Client: The target is the flagellar protein FliT from Spirochaetia, possibly just one domain of it. What site does my nanobody face?

Target sequence: MDRQIVMIDSAARSMQEMLLLPRDEALDIITRALLDELGDRNTRLENVLRSSKAEQTAFLRGVVGKVEASLRQKDEYDEDAVSRGIQKIMKIWHESWSLGTH

Starting nanobody: QVQLQESGGGLVQAGGSLRLSCTASGRTLSSYNIGWFRQAPGKDREFVAAISKSGRRTDNAGSVKGRFTISRDNAKNTVYLQMNSLKPEDTAVYYCAAFRNFRRLGEENAKYWGQGTQVTVSS

Co-folded model of the target and the binder:
């Protein structure tokens, strides 16, 4: 539960800070990316949380890839800002997920 | 590397119209938001109008609203500034500039600048 909230909130905050995106647009992007990745893998977040570190990492990379693809379509897109924002997101996600098991 | 070039400037009587063009070499404009700025002699450069890379959003300075229209044609790799109802106060060198983020259109955020085109409006 807390990991999903951290994932969504940290991604939205990063998009707002680095690109000045409105919060509702940022939330939509991360939420869609999360749901689409779960759909692509035909799974639920609970199963990913119980999976191996390798599977969790692959899942997080998949979500980030979808977020970045959505951002490329925005008038606010700035490749350098997005690269820094993604690095920040991944650090927070790894700290939140990796300190737990799986 | 993007090199921007303005064209379409000239001398026009008050009440007249001009259309400025901004084109790019080396890379397409479709990846950039484009803004127009102007600088009259002895004055600071000021924002005139901007159009987003998608073309769906525009912004105009209050002093030109209703008179100037910005548009883009990505197939021609060109951004236009249609200037109608021109006044002597519109006399300036007009510059186009390229921006990555449409929410950051200050001069300091411009990635590339053109060299400018003179517009002179006689009374």
């Amino acid at each position: 539960m807390d990991r999903q909230i951290v994932m969504i909130d940290s991604a939205a905050r990063s998009m707002q800070e680095m690109l000045l995106l409105p919060r509702d647009e940022a939330l939509d992007i991360i939420t869609r990316a999360l749901l689409d990745e779960l759909g692509d893998r035909n799974t639920r977040l609970e199963n990913v949380l119980r999976s191996s570190k390798a599977e969790q990492t692959a899942f997080l990379r998949g979500v980030v890839g979808k977020v970045e693809a959505s951002l490329r379509q925005k008038d606010e897109y700035d490749e350098d800002a997005v690269s820094r924002g993604i690095q920040k997101i991944m650090k927070i996600w790894h700290e939140s997920w990796s300190l737990g098991t799986h | 590397q993007v090199q921007l070039q303005e064209s379409g400037g000239g001398l026009v009587q008050a009440g007249g119209s001009l259309r400025l063009s901004c084109t790019a070499s080396g890379r397409t404009l479709s990846s950039y938001n484009i803004g127009w700025f102007r600088q009259a002699p002895g004055k600071d450069r000021e924002f005139v109008a901007a159009i987003s890379k998608s073309g769906r959003r525009t912004d105009n300075a209050g002093s030109v609203k209703g008179r100037f229209t910005i548009s883009r044609d990505n197939a021609k790799n060109t951004v236009y500034l249609q200037m109608n109802s021109l006044k002597p106060e519109d006399t300036a060198v007009y510059y186009c500039a390229a921006f990555r983020n449409f929410r950051r259109l200050g001069e300091e955020n411009a990635k590339y600048w053109g060299q400018g085109t003179q517009v002179t409006v006689s009374s």

Consultant: A largely acidic loop and its helical flanks, around FliT's Lys74 to Asp80, beside a hydrophobic patch at Leu19 and Leu20. The structures and every gain or loss in binding are computed, with no measurement to confirm them. Numbering is sequential along each chain, with no antibody scheme.

Client: How does Arg57Phe in CDR2 fare? The arginine forms salt bridges with target Asp75 and Glu76.

Consultant: It underperforms the starting design, our baseline, by a wide margin in silico, and no reliable binding pose emerges. An uncharged aromatic ring is probably a poor partner for these carboxylates.

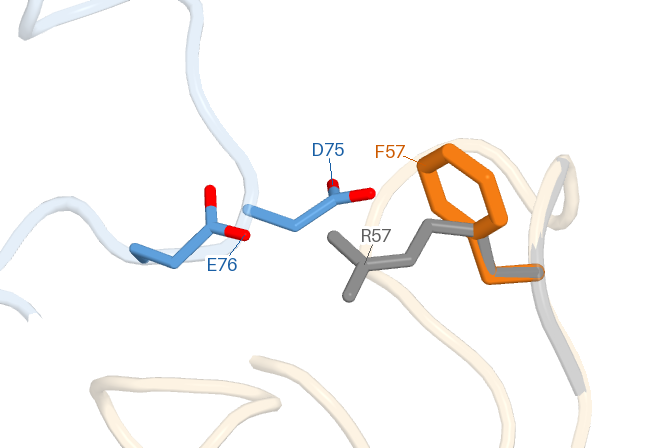
Arg57Phe near target Asp75 and Glu76, with the old side chain gray, the new one orange and target residues blue. In every panel, a dashed line is a polar contact in that particular model; the text follows the consensus of the predictions, so the two can differ.

Client: In CDR3, Asn101 hydrogen-bonds to the backbone of target Leu19 and rests against Glu76. What about Asn101Leu?

Consultant: This variant heavily underperforms in silico, with no credible placement on FliT. Leucine is similar in size but lacks the amide, so lost hydrogen bonding is a likely cause.

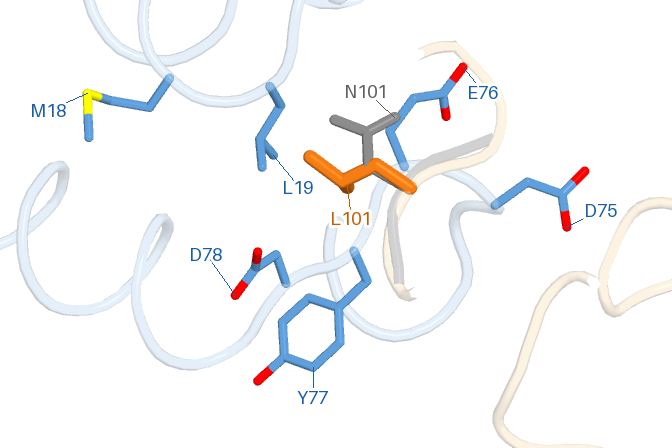
Asn101Leu among target Met18, Leu19 and Asp75 to Asp78.

Client: And Ser54Asn in CDR2? The serine's backbone hydrogen-bonds to target Asp75.

Consultant: In silico it greatly underperforms, leaving the pose uncertain. Asparagine offers the same backbone groups, but its larger side chain may crowd the turn around the aspartate.

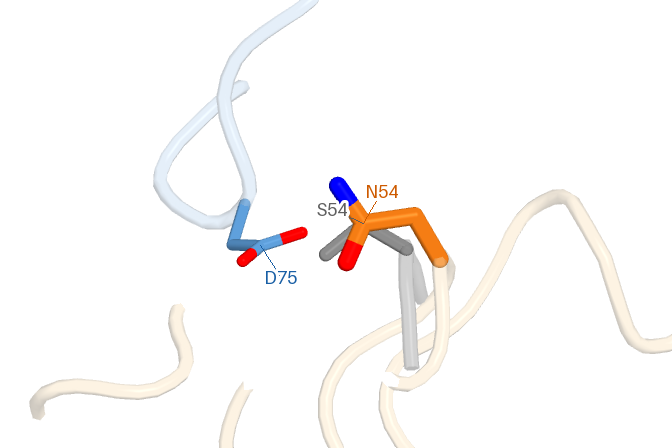
Ser54Asn beside target Asp75.

Client: Arg103 in CDR3 lies against target Leu20, Pro22 and Glu76, forming a salt bridge with the glutamate. What does Arg103Asn do?

Consultant: It underperforms severely in silico and yields no dependable complex. Being short and neutral, asparagine presumably replaces neither the packing nor the charge pairing.

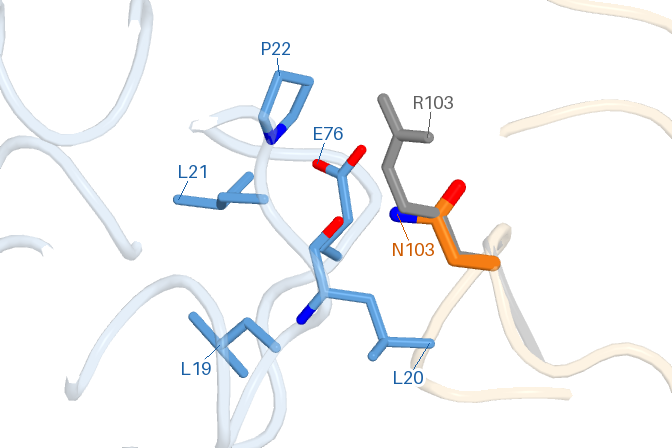
Arg103Asn near target Leu19 to Pro22 and Glu76.

Client: What happens with Asn33Pro in CDR1, where the asparagine hydrogen-bonds to the backbone of target Asp75?

Consultant: The variant outperforms in silico and becomes the baseline. Pro33 sits against target Glu76, and the pose shifts. Binder Arg27 gains packing and a salt bridge with target Asp80, while binder Ser31 pairs backbones with target Glu79. The binder gives up the Arg57 salt bridge and Phe102 backbone bond to target Asp75, plus Asn101's packing against target Glu76. The benefit may come from this broader CDR1 engagement more than from proline's own contact.

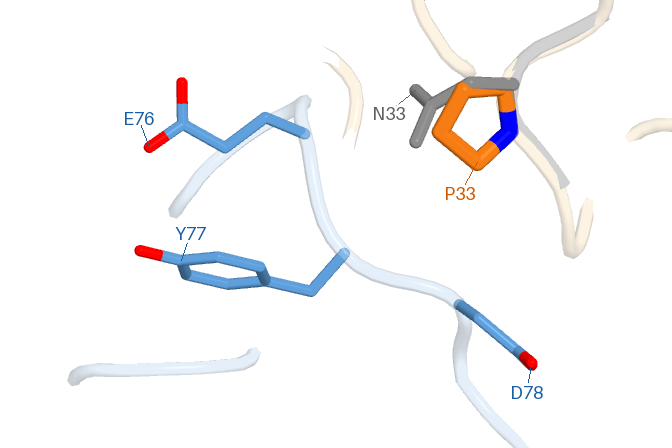
Asn33Pro near target Glu76, Tyr77 and Asp78, with the old binder laid onto the new pose.

Client: In this pose, binder Asn101 hydrogen-bonds to the backbones of target Leu19 and Leu20 and touches Tyr77. How about Asn101Lys?

Consultant: It underperforms the baseline drastically in silico, without a trustworthy pose. Lysine can donate hydrogen bonds, but is probably too long to make them where the compact amide does.

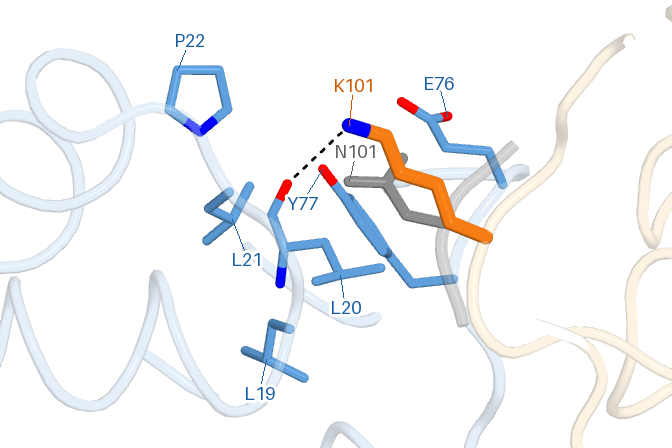
Asn101Lys among target Leu19 to Pro22, Glu76 and Tyr77.

Client: Binder Arg103 now forms a salt bridge with target Glu25 and leans on Glu76. What of Arg103Leu?

Consultant: Leucine underperforms by a large margin in silico, and its contacts cannot be assigned. Together with the asparagine result, this suggests a need for positive charge, long reach or both.

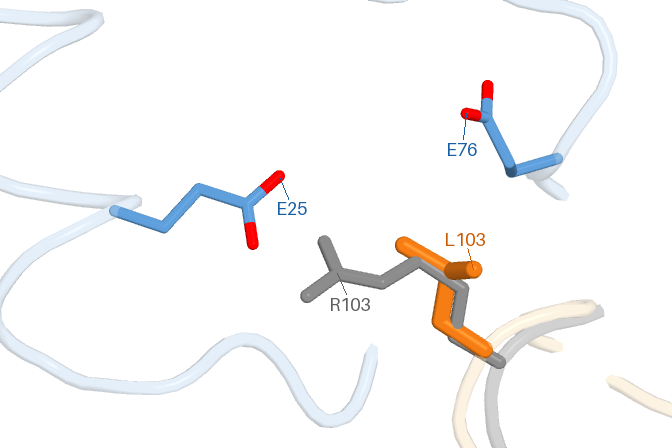
Arg103Leu near target Glu25 and Glu76.

Client: Consider Arg100Pro in CDR3. The arginine touches target Leu20, Asp78 and Ala81, hydrogen-bonds to Glu17's backbone and pairs its own backbone with Asp78's.

Consultant: That mutation underperforms in silico. Proline keeps the Leu20 contact and the backbone bond with Asp78, but loses the Glu17 bond and the packing against Asp78 and Ala81. Its short ring probably cannot span the same surface.

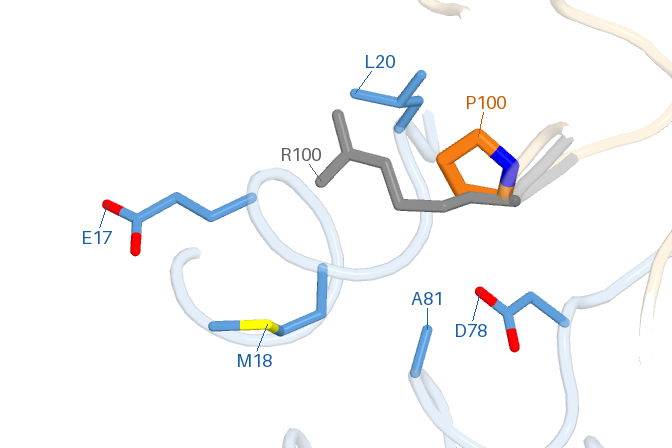
Arg100Pro with target Glu17, Leu20, Asp78 and Ala81.

Client: And Asn101Leu on the Pro33 baseline, where the asparagine bonds to the target backbone at Leu19 and Leu20 and meets Tyr77?

Consultant: Once more it strongly underperforms in silico, with no convincing pose. The same result in both backgrounds supports the idea that the amide's hydrogen bonds matter.

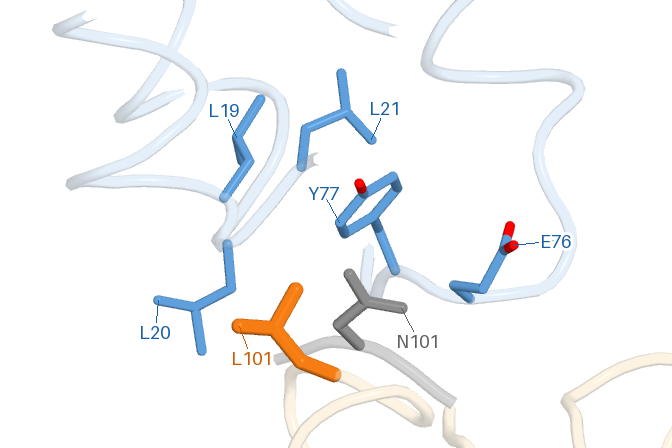
Asn101Leu near target Leu19 to Leu21, Glu76 and Tyr77.

Client: Binder Arg57 currently has a salt bridge with target Glu76. How does Arg57Lys compare?

Consultant: Lysine outperforms arginine in silico and is carried forward. It retains the salt bridge, packs against Glu76 and hydrogen-bonds to the backbone of target Lys74. Elsewhere, binder Pro33 gains contact with target Tyr77, and binder Arg27 loses its packing against target Asp80. The smaller charged tip may fit better while preserving the charge that phenylalanine lacks.

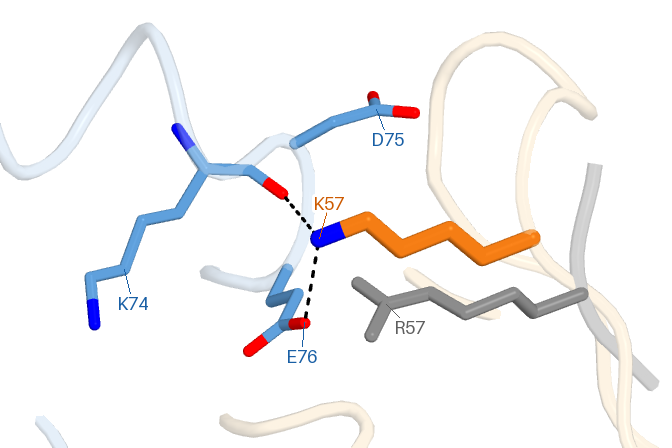
Arg57Lys beside target Lys74, Asp75 and Glu76.

Client: Phe99 in CDR3 only grazes target Asp78. What comes of Phe99Ile?

Consultant: In silico it outperforms, giving a new baseline. Isoleucine also just brushes Asp78, while binder Pro33 registers packing against target Glu76 and binder Arg100 stops packing against target Asp78. These contacts do not explain the gain.

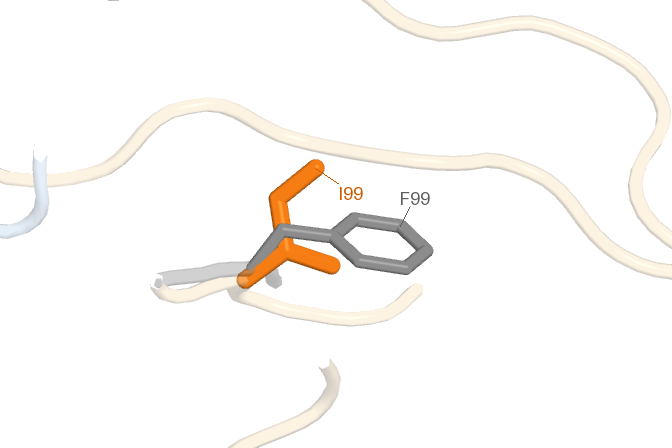
Phe99Ile, with no target residue close enough to be drawn.

Client: What about Ser31Arg in CDR1? The serine touches target Glu79, and their backbones share a hydrogen bond.

Consultant: It roughly matches the baseline in silico, so serine stays. Arginine keeps those contacts and adds salt bridges to target Glu79 and Asp80, and binder Pro33 picks up target Asp78. The cost of desolvating and ordering a flexible side chain may cancel the added attraction.

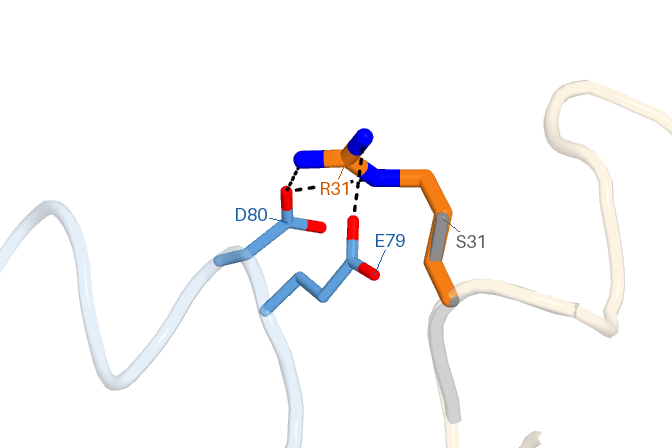
Ser31Arg near target Glu79 and Asp80.

Client: And Lys57Ser? That binder lysine bonds to target Lys74's backbone and meets Glu76 through packing and a salt bridge.

Consultant: Serine underperforms in silico. It makes no lasting contact with FliT, although binder Pro33 gains one with target Asp78. Position 57 seems to need a positive charge on a long side chain.

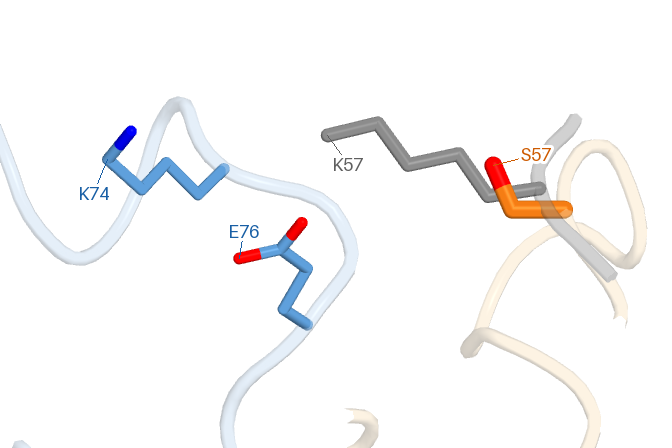
Lys57Ser near target Lys74 and Glu76.

Client: Binder Ser54 now hydrogen-bonds to target Asp75 through both backbone and side chain. How does Ser54Pro do?

Consultant: The variant underperforms in silico. Proline merely rests against Asp75, which also loses its hydrogen bond and packing with binder Ser52 and a bond from binder Lys53's backbone. With neither a backbone NH nor a hydroxyl, proline likely disrupts the whole cradle around the carboxylate.

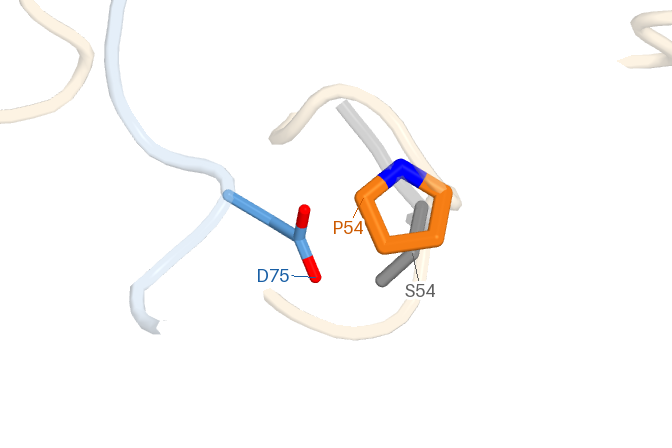
Ser54Pro beside target Asp75.

Client: Suppose CDR3 takes Arg100Asn, Phe102Asn and Glu108Ile together. Arg100 pairs backbones with target Asp78, Phe102 pairs backbones and packs with target Glu76, and Glu108 skims target Leu20.

Consultant: The combination underperforms sharply in silico, with no reliable complex to inspect. Replacing large side chains might unsettle the backbone pairing, but no single mutation can be blamed.

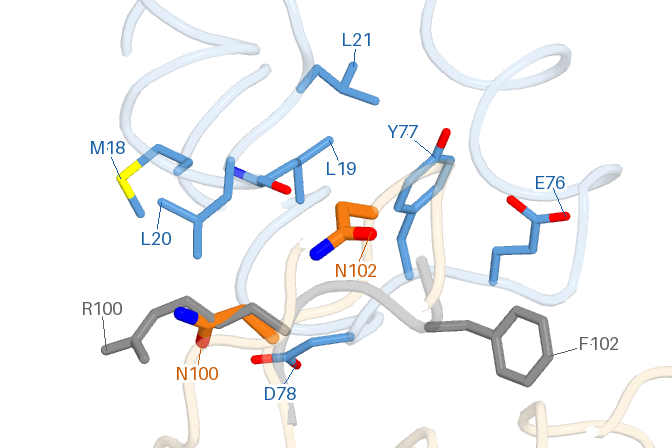
Arg100Asn and Phe102Asn near target Met18 to Leu21 and Glu76 to Asp78.

Client: How about Ser31Arg, Lys53Leu and Arg104Val together? Ser31 touches and pairs backbones with target Glu79. Lys53 in CDR2 lies against target Asp75, Tyr77 and Glu79, with hydrogen bonds to Asp75 and Tyr77's backbone and a salt bridge to Glu79. Arg104 in CDR3 contacts target Leu20.

Consultant: This variant outperforms in silico, and all three mutations join the baseline. Arg31 keeps serine's contacts and adds salt bridges to target Glu79 and Asp80. Leu53 loses the salt bridge and the Tyr77 hydrogen bond, but retains its backbone bonds to Asp75 and extends its packing to target Glu76. Val104 still meets Leu20, and binder Pro33 trades target Glu76 for Asp78.

Since Ser31Arg alone makes little difference, the gain probably involves one or both of the other mutations, perhaps through better nonpolar packing. Their contributions cannot be separated.

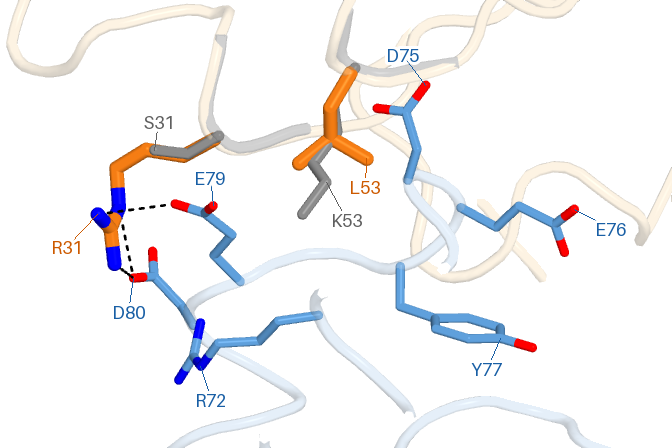
Lys53Leu and Ser31Arg near target Asp75 to Tyr77, Glu79 and Asp80.

Client: With binder Val104 against target Leu20, what does Val104Asp do?

Consultant: Aspartate underperforms in silico, so valine stays. The new side chain hardly reaches Leu20. A carboxylate is probably a poor neighbor for leucine, whereas valine and arginine's aliphatic stem both offer nonpolar surface.

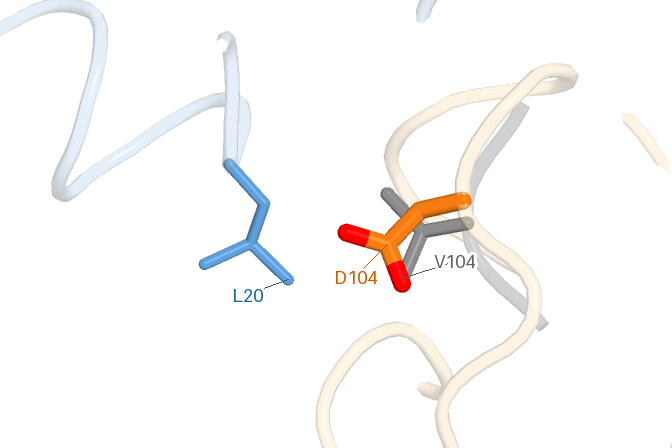
Val104Asp beside target Leu20.

Client: Which design comes out best overall?

Consultant: The one carrying Ser31Arg, Asn33Pro, Lys53Leu, Arg57Lys, Phe99Ile and Arg104Val. It far outperforms the starting nanobody in silico, and its interface is predicted with confidence.

Final sequence: QVQLQESGGGLVQAGGSLRLSCTASGRTLSRYPIGWFRQAPGKDREFVAAISLSGRKTDNAGSVKGRFTISRDNAKNTVYLQMNSLKPEDTAVYYCAAIRNFRVLGEENAKYWGQGTQVTVSS

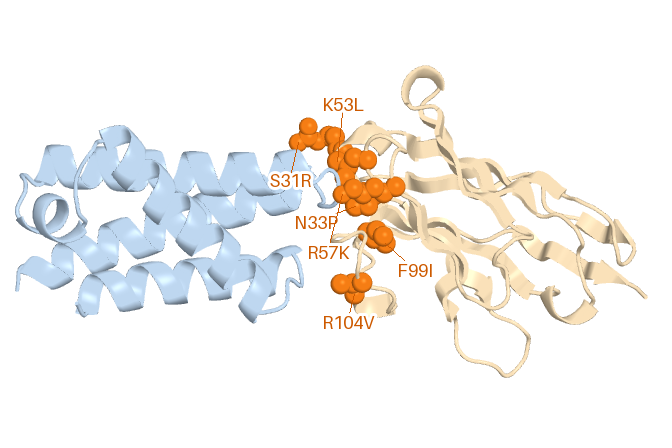
The whole final complex, with the target pale blue, the binder pale orange and side chains that differ from the start as orange spheres.

Client: So what does this target want from a binder?

Consultant: The predictions favor a hydrogen-bonded grip along the acidic stretch. The backbones of binder residues 53, 102, 100 and 31 pair with those of target Asp75, Glu76, Asp78 and Glu79, respectively. The small binder residues Ser52 and Ser54 cradle Asp75, and Pro33 lies against target Tyr77 and Asp78.

Around that core, they favor long, positive side chains facing target Glu76: lysine at 57 and arginine at 103. Binder Arg27, Arg31 and Lys111 also meet acidic residues, though extra salt bridges do not automatically improve predicted binding, and leucine serves at 53 in the best design. At the hydrophobic patch, the preference is for Asn101's compact amide on the target backbone at Leu19, with Arg100 and Val104 against target Leu20. Isoleucine is preferred to phenylalanine at 99 for unclear reasons.

The predictions argue against removing the positive charge at binder positions 57 or 103, replacing Asn101 with leucine or lysine, putting asparagine or proline at 54, shortening Arg100 to proline, or placing an aspartate at 104 beside the target's leucine.